# Mutating an antibody Fv against a USP8_dimer domain-containing protein

The starting design is an antibody Fv that sits against helices of a USP8_dimer domain-containing protein from *Panagrellus redivivus*.

Target: MPLIKVCQSLDSLYNIAMAYLTEKDIEKAFGYFLRFVDAVVEQLPKHPNYSSITPEYNDKLCRRTIHAISTAEKLKTEIFKSYCS

Starting design: VH: EVQLQESGPSLVKPSQTLSLTCSVTGDSMTRPFWSWIRKFPGNKLEYMGYIMNPGFTRYHPSLKSRISITRDTSKNQHYLQLSSVTTEDTATYYCANIALSYWGEGTLVTVSA VL: DIVLTQSPATLSVTPGDSVSLSCRASQSVNESLHWYQQKSHESPRLLIKYASERESGIPSRFSGSGSGTDFTLSINSVETEDFGMYFCQQDNKLPPTFGGGTKLEIK

Here is the predicted structure of the unmutated complex.
């Protein structure tokens, strides 16, 4: 799969996570944020052309990864509380 | 949970290279995303840089010519190298995840002749 | 680089007082402004993320507000365990940067 298609898939995962977050579907949002982080962390470095990622796109991925991790940690706590109430 | 621990020498001579290791244990969504931060005498914090993936690093502009951050994912470790140190590099060095929500204990490195 | 300016540099209070700490950014950081506490011989501890979101386990007496360039950390009814350094940090524009800190000390 071409690198640009991989990057488009990463953008889609993040946008889907944000959409579920806005709709207050915290379990789906949590799942999509985790999938986004896994794709950036575990899948993207294995692409043969990943070194061609621009510094500008890398900065975008970094900011989105920071936000995804922070939000997923918050959502994990909220999900746990909803099962314990 | 996630634990980060810095290791390396506590005393380095001027002009040498400071080398530190951060070891990460526990489950973490942030495993390959590492940051180094230092705290100078006088409580000033400086974000030194991060590594997201091999070949994707960002460094503080003032350190760009002297700093290298690398990682070994098979060992769950990441490394800081700072070359040509001076006494102004004396600080407590921390490793942290990219989101800065988990921090190591910190290690004081003194640069002295 | 985005410069974060914290004021006051030192705040001397009696336990039970309520205080506000200021952080001003040299350019807009939107809501990507975070607050940390650091006590002597400890690592920084995240208190507030994204201007106003309290981190899990942080007491409700801590609150944050602001957006853009002007941010405030408020502590209602300071407790003896709250004394120490407080730092703001932004990650809207890389590299992330920290403020110079505010020392909260007992009067």
């Amino acid at each position: 799969m071409p690198l640009i298609k991989v990057c488009q898939s990463l953008d889609s995962l993040y946008n889907i996570a944000m959409a579920y977050l806005t709709e207050k579907d915290i379990e789906k949002a949590f799942g999509y944020f985790l999938r986004f982080v896994d794709a950036v962390v575990e899948q993207l470095p294995k692409h043969p052309n990943y070194s061609s990622i621009t510094p500008e796109y890398n900065d975008k991925l970094c900011r989105r990864t920071i936000h995804a991790i922070s939000t997923a940690e918050k959502l994990k706590t909220e999900i746990f509380k909803s099962y314990c109430s | 949970e996630v634990q980060l621990q810095e290791s390396g020498p506590s005393l380095v001579k001027p002009s040498q290279t400071l080398s530190l290791t951060c070891s990460v244990t526990g489950d973490s969504m942030t495993r390959p995303f590492w940051s180094w931060i230092r705290k100078f005498p006088g409580n000033k914090l400086e974000y030194m840089g991060y590594i997201m993936n091999p070949g994707f690093t960002r460094y503080h502009p003032s350190l760009k010519s002297r700093i290298s951050i690398t990682r070994d994912t098979s060992k769950n470790q990441h490394y800081l190298q700072l070359s040509s140190v001076t006494t102004e590099d004396t600080a407590t060095y921390y490793c942290a995840n990219i989101a800065l929500s988990y921090w190591g204990e910190g290690t004081l490195v003194t640069v002295s002749a | 680089d985005i410069v974060l300016t914290q004021s006051p540099a030192t705040l001397s209070v009696t336990p039970g007082d309520s205080v506000s700490l200021s952080c001003r950014a040299s350019q807009s950081v939107n809501e990507s402004l975070h607050w940390y506490q650091q006590k002597s011989h400890e690592s920084p501890r995240l208190l507030i993320k994204y201007a106003s979101e309290r981190e899990s386990g942080i007491p409700s007496r801590f609150s944050g507000s602001g957006s853009g360039t002007d941010f405030t950390l408020s502590i209602n009814s300071v407790e003896t365990e709250d004394f120490g350094m407080y730092f703001c940090q932004q990650d809207n524009k890389l590299p992330p940067t920290f403020g110079g800190g505010t020392k909260l000390e007992i009067k």

All structures and binding effects described here are inferred by computation, not observed. Numbering is sequential along each chain, and binder residues are labelled VH or VL.

The VH loops cover a largely nonpolar target surface that includes L34, V41, I66 and I69, while VL Y50 rests on target H67. Salt bridges join VH R58 to target D59 and VL E53 to target K74. Each mutant is made from, and compared with, the parent sequence, meaning the best design so far.

## VH M29I, N53P and R58A

Problem: VH M29 lies against target L34 and A72, VH N53 touches target P45, and VH R58 pairs with target D59. What happens with isoleucine, proline and alanine in their places?

Solution: Predicted affinity falls sharply, and the mutant cannot be placed reliably. Alanine cannot form the salt bridge and proline may distort the loop, but their separate effects are unknown.

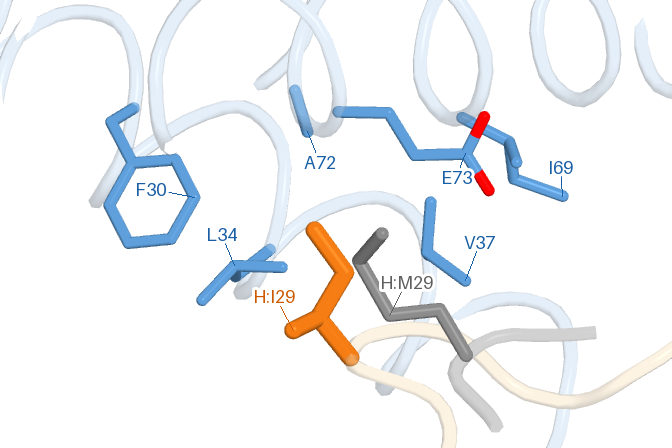
VH M29I overlaid on the parent pose near target L34 and A72, with the old side chain gray, the new one orange and target residues blue. These views use one predicted model apiece and draw its polar contacts as dashes; a bond that most other predictions lack is treated as absent in the text.

## VH M29H and Y50Q, VL Y50M

Problem: VH M29 contacts target L34 and A72, VH Y50 meets target C62, and VL Y50 meets target H67. How do histidine, glutamine and methionine compare?

Solution: This mutant is expected to be a much weaker binder, with no dependable pose. Putting histidine beside nonpolar residues and removing the ring against target H67 could both contribute.

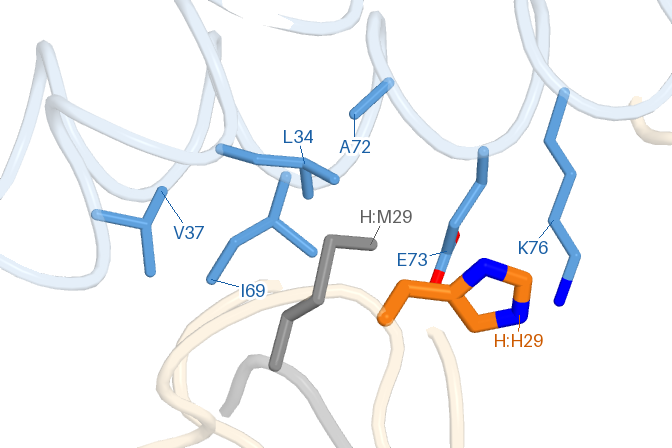
VH M29H overlaid on the parent pose near target L34, A72 and E73.

## VH P32N, VL D91T

Problem: VH P32 rests on target V41, while VL D91 only grazes target R63 and I66. Do asparagine and threonine make a difference?

Solution: Predicted affinity is about the same, so the parent sequence stays. VH N32 still touches target V41, and VL T91 settles against target I66 without evident benefit.

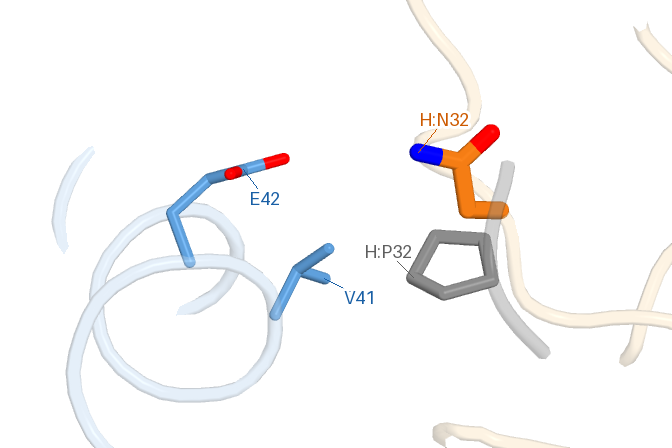
VH P32N beside target V41 and E42.

## VH R31F and F56R, VL S32Y

Problem: VH R31 and VL S32 have no lasting contacts, and VH F56 lies against target Y50 and N58. What if the first two become aromatic and the third becomes arginine?

Solution: The combination is predicted to stabilize the complex greatly and becomes the parent sequence. VH F31 covers target L34, V37 and I69, and its backbone hydrogen-bonds to target E73. VH R56 bonds to the backbone of target V41 and touches target P45, while VL Y32 meets target R63.

The pose also shifts: the backbones of VH S28 and T30 gain hydrogen bonds to target K76 and E73, respectively, and VH M29 leaves target L34 and A72. Nonpolar burial and new hydrogen bonds plausibly help, but no single mutation can be credited.

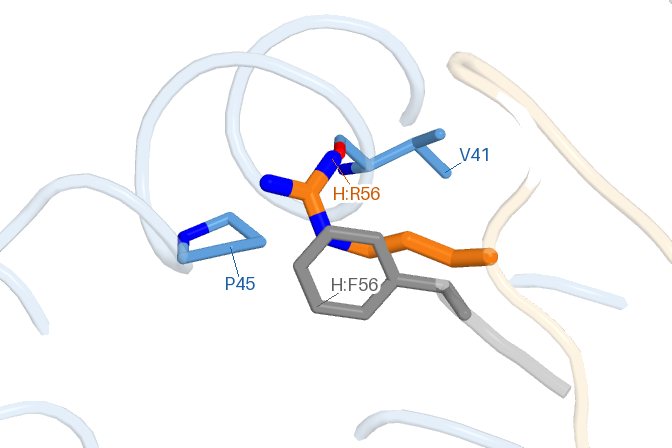
VH F56R near target V41 and P45, with the old binder overlaid on the new pose.

## VH I98G, VL Y50W and L94I

Problem: VH I98, VL Y50 and VL L94 touch target I69, H67 and C62, respectively. What follows from substituting glycine, tryptophan and isoleucine?

Solution: These mutations are expected to reduce affinity severely and are dropped. No trustworthy pose emerges, though glycine presumably leaves a gap over the nonpolar surface and tryptophan may crowd its neighbours.

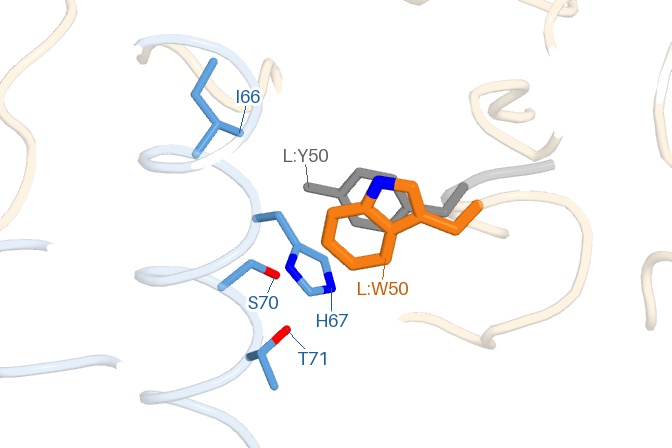
VL Y50W near target I66, H67, S70 and T71.

## VL Y50Q

Problem: The ring of VL Y50 leans on target H67. How does glutamine fare there?

Solution: Predicted affinity falls, so tyrosine stays. Glutamine still reaches target H67, which suggests that a broad aromatic face suits the histidine better than a flexible amide does.

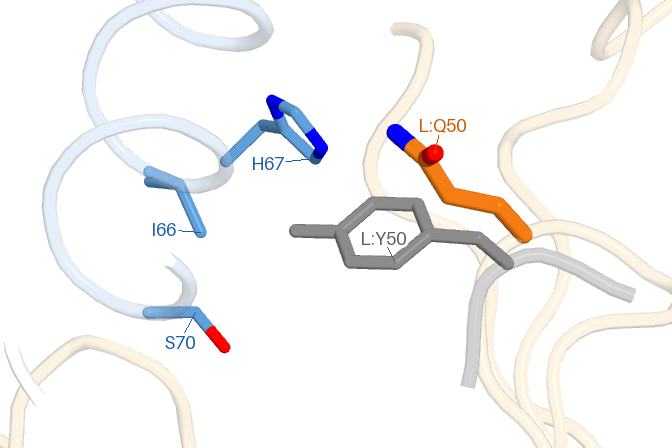
VL Y50Q near target I66, H67 and S70.

## VH T30I

Problem: VH T30 hydrogen-bonds to target E73 and K76 through its side chain, and to E73 through its backbone. What does isoleucine, which lacks the hydroxyl, do here?

Solution: It is expected to enhance affinity and joins the parent sequence. VH I30 keeps the backbone bond and nestles among target F30, L34, A72, E73 and K76. Filling this partly nonpolar pocket apparently outweighs losing the hydroxyl's bonds and a contact between VH A99 and target S70.

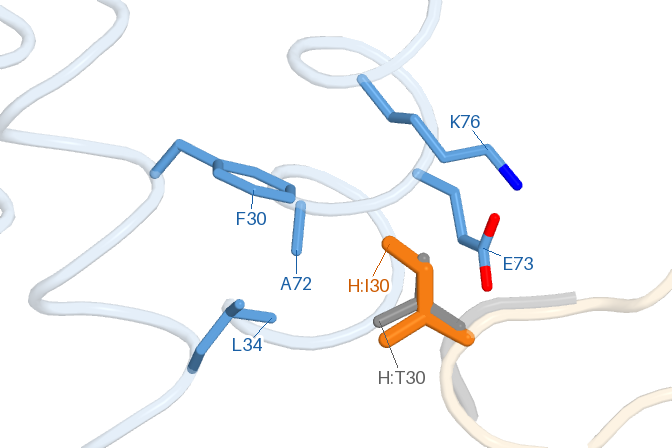
VH T30I among target F30, L34, A72, E73 and K76.

## VH N53Y

Problem: VH N53 now hydrogen-bonds to target E42. What is the effect of tyrosine?

Solution: The mutation is predicted to destabilize the complex and is set aside. The ring lies against target V41 and E42, but the hydrogen bond disappears, and the added packing probably does not repay that loss in this setting.

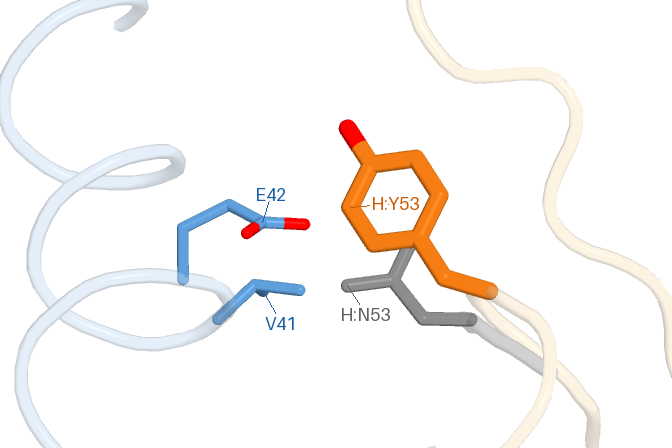
VH N53Y beside target V41 and E42.

## VH S101T

Problem: VH S101, in CDR-H3, makes no persistent contact with the target. Does threonine's extra methyl group matter?

Solution: The mutant is expected to be a weaker binder, so serine remains. Threonine has no stable target contact either, leaving the result unexplained by the contacts.

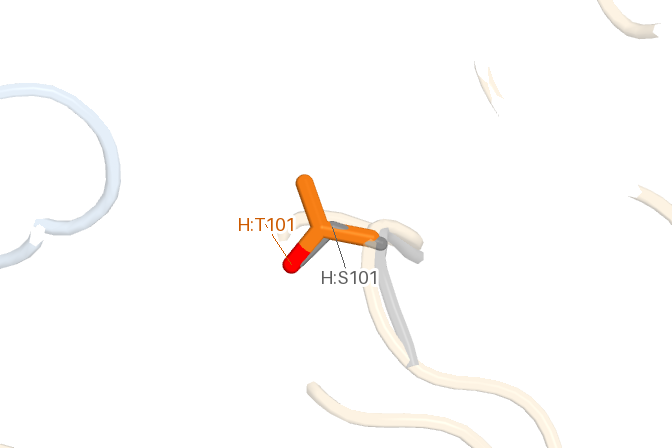
VH S101T, with no target residue close enough to draw.

## VH G55R, VL P96F

Problem: Neither VH G55 in CDR-H2 nor VL P96 in CDR-L3 steadily touches the target. What comes of introducing arginine and phenylalanine?

Solution: Predicted affinity rises, and both mutations enter the parent sequence. VL F96 reaches target C62 and I66 as VL L94 lets go of C62. VH R55 finds no steady partner, although nearby VH N53 gains a hydrogen bond to the backbone of target V41. The ring's packing and an adjusted CDR-H2 loop could each contribute.

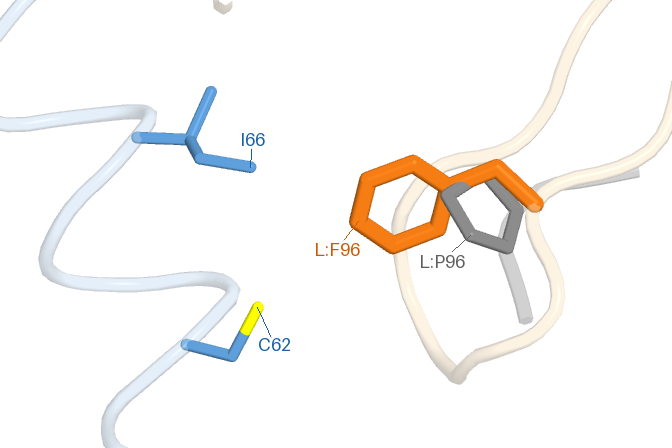
VL P96F beside target C62 and I66.

## VL F96W

Problem: VL F96 spans target C62 and I66. How does the larger tryptophan compare?

Solution: Tryptophan is expected to reduce affinity and is not kept. It touches only target I66. VH Y50 also loses target C62, and VH N53 and R56 lose their hydrogen bonds to target V41 and Y50, respectively. The extra bulk seems to disturb the surrounding interface.

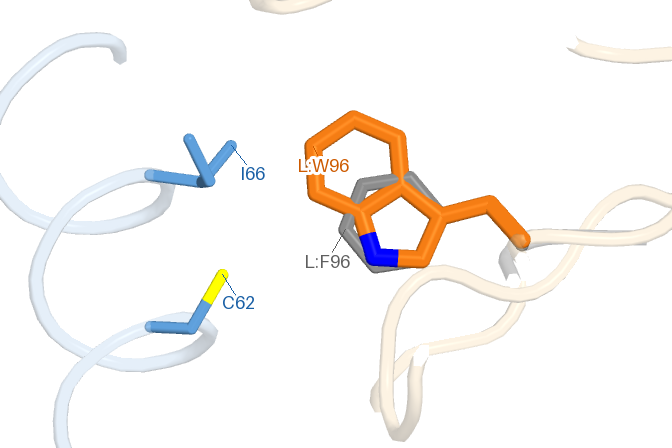
VL F96W beside target C62 and I66.

## VH F33D and Y50A, VL Y32H

Problem: VH F33 covers target V41 and I69, VH Y50 touches target C62, and VL Y32 lies along target R63. What happens with aspartate, alanine and histidine?

Solution: Together they are predicted to destabilize the complex severely and are discarded. The binding pose becomes uncertain. A charged aspartate facing valine and isoleucine is a plausible cause, although it is not tested alone.

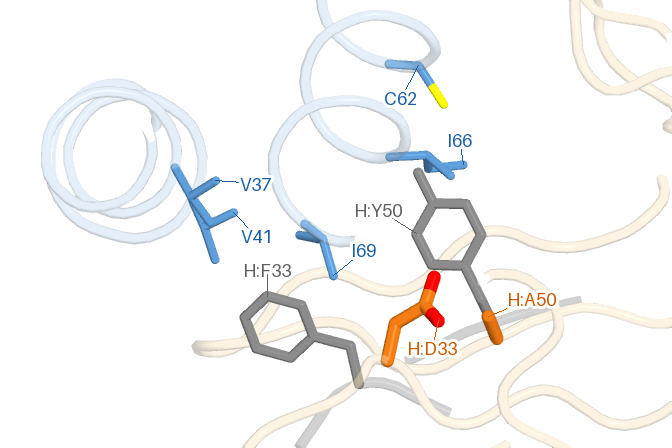
VH F33D and Y50A overlaid on the parent pose near target V41, C62 and I69.

## VH Y50K and R58S

Problem: VH Y50 rests on target C62, while VH R58 now only brushes target Y50 and N58. What do lysine and serine change?

Solution: Predicted affinity holds roughly steady, and the parent sequence is retained. VH K50 hardly reaches target C62 and VH S58 has no lasting contact, but the VL L94 backbone gains a hydrogen bond to target D59. Either the old side chains contribute little or this bond compensates.

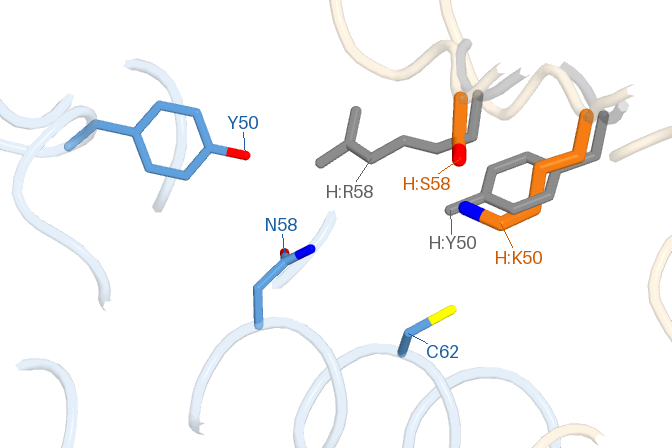
VH Y50K and R58S near target Y50, N58 and C62.

## VH M52H and N53Y, VL K49H

Problem: VH M52 contacts target V41 and T65, VH N53 hydrogen-bonds to target V41 and E42, and framework residue VL K49 skims target S70. How do histidine, tyrosine and histidine fare?

Solution: The mutant is expected to bind about as well and is not adopted. VH H52 keeps target V41, while VH Y53 loses both hydrogen bonds. Target K74 trades its salt bridge with VL E53 for one with VL E55 and also bonds to VL H49. This rearrangement may offset VH N53Y, which is unfavorable alone.

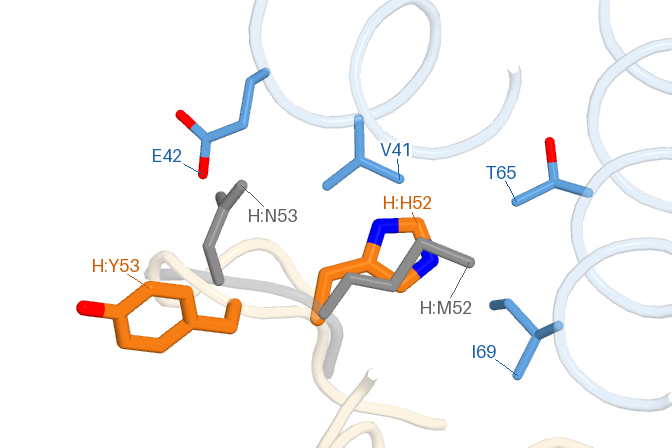
VH M52H and N53Y near target V41, E42, T65 and I69.

## VH F31V

Problem: VH F31 spreads over target L34, V37 and I69. What happens when it shrinks to valine?

Solution: Predicted affinity is essentially unchanged, and phenylalanine stays. VH V31 touches only target I69, but VH F33 picks up target V37. A smaller nonpolar residue seems sufficient when its neighbour shares the coverage.

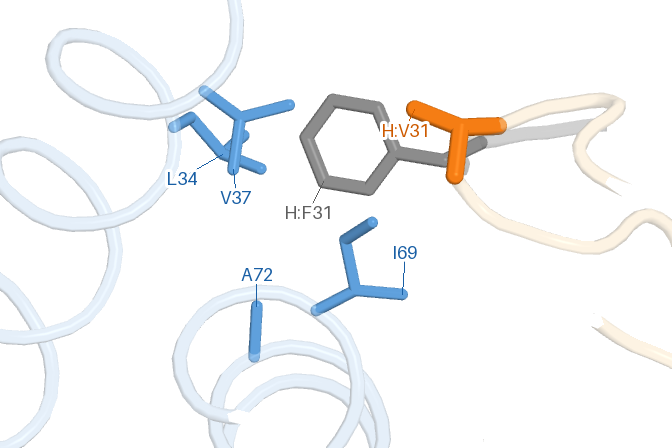
VH F31V near target L34, V37, I69 and A72.

## VH F31M, R56K and I98S

Problem: VH F31 covers target L34, V37 and I69, VH R56 now hydrogen-bonds to target Y50, and VH I98 sits on target I66 and I69. What do methionine, lysine and serine bring?

Solution: Predicted affinity falls steeply, so the parent sequence stands. VH K56 bonds to target Y50 and N58, but VH M31 has no steady contact and VH S98 scarcely reaches the two isoleucines. VH I30 also loses target F30 and K76, along with its backbone bond to target E73. Loosened packing across CDR-H1 and CDR-H3 is the likely cause.

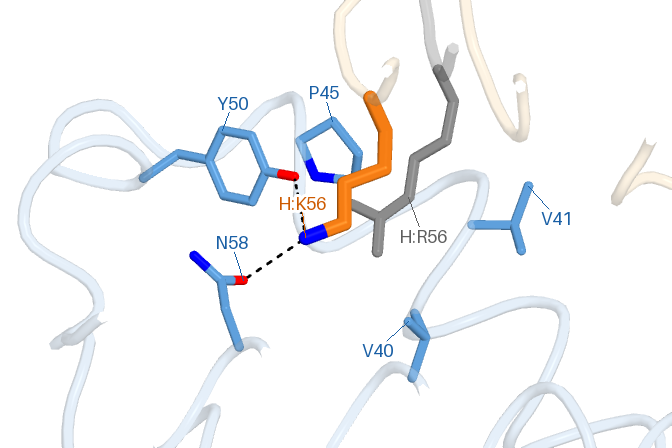
VH R56K near target P45, Y50 and N58.

## The resulting design

The best design carries VH T30I, R31F, G55R and F56R with VL S32Y and P96F. It is expected to be a much stronger binder than the starting design, and its interface is modelled with confidence.

Final design: VH: EVQLQESGPSLVKPSQTLSLTCSVTGDSMIFPFWSWIRKFPGNKLEYMGYIMNPRRTRYHPSLKSRISITRDTSKNQHYLQLSSVTTEDTATYYCANIALSYWGEGTLVTVSA VL: DIVLTQSPATLSVTPGDSVSLSCRASQSVNEYLHWYQQKSHESPRLLIKYASERESGIPSRFSGSGSGTDFTLSINSVETEDFGMYFCQQDNKLPFTFGGGTKLEIK

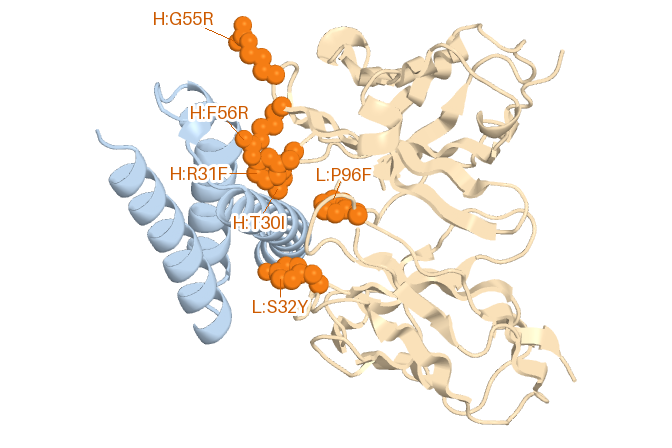
The final complex, with the target pale blue, the binder pale orange and side chains that differ from the start as orange spheres.

## What this target wants from a binder

The predictions favor nonpolar coverage of the target's helices. Isoleucine suits VH 30, in the pocket by target F30, L34 and A72, and either phenylalanine or valine serves at VH 31. VH F33, VH I98 and VL F96 extend this layer across target V41, C62, I66 and I69.

Around that core, the favored design places VL Y50 on target H67 and VL Y32 on target R63. Hydrogen bonds run from the CDR-H1 backbone to target E73 and K76, and from VH N53 and R56 to target V41, E42 and Y50. A VL glutamate pairs with target K74. VH 32, 50 and 58 appear more tolerant, at least in some combinations.

The predictions disfavor glutamine at VL 50, tryptophan at VL 96, threonine at VH 101 and, on its own, tyrosine at VH 53. They also caution against aspartate at VH 33 and very small residues at VH 98, although that evidence comes only from combined mutations.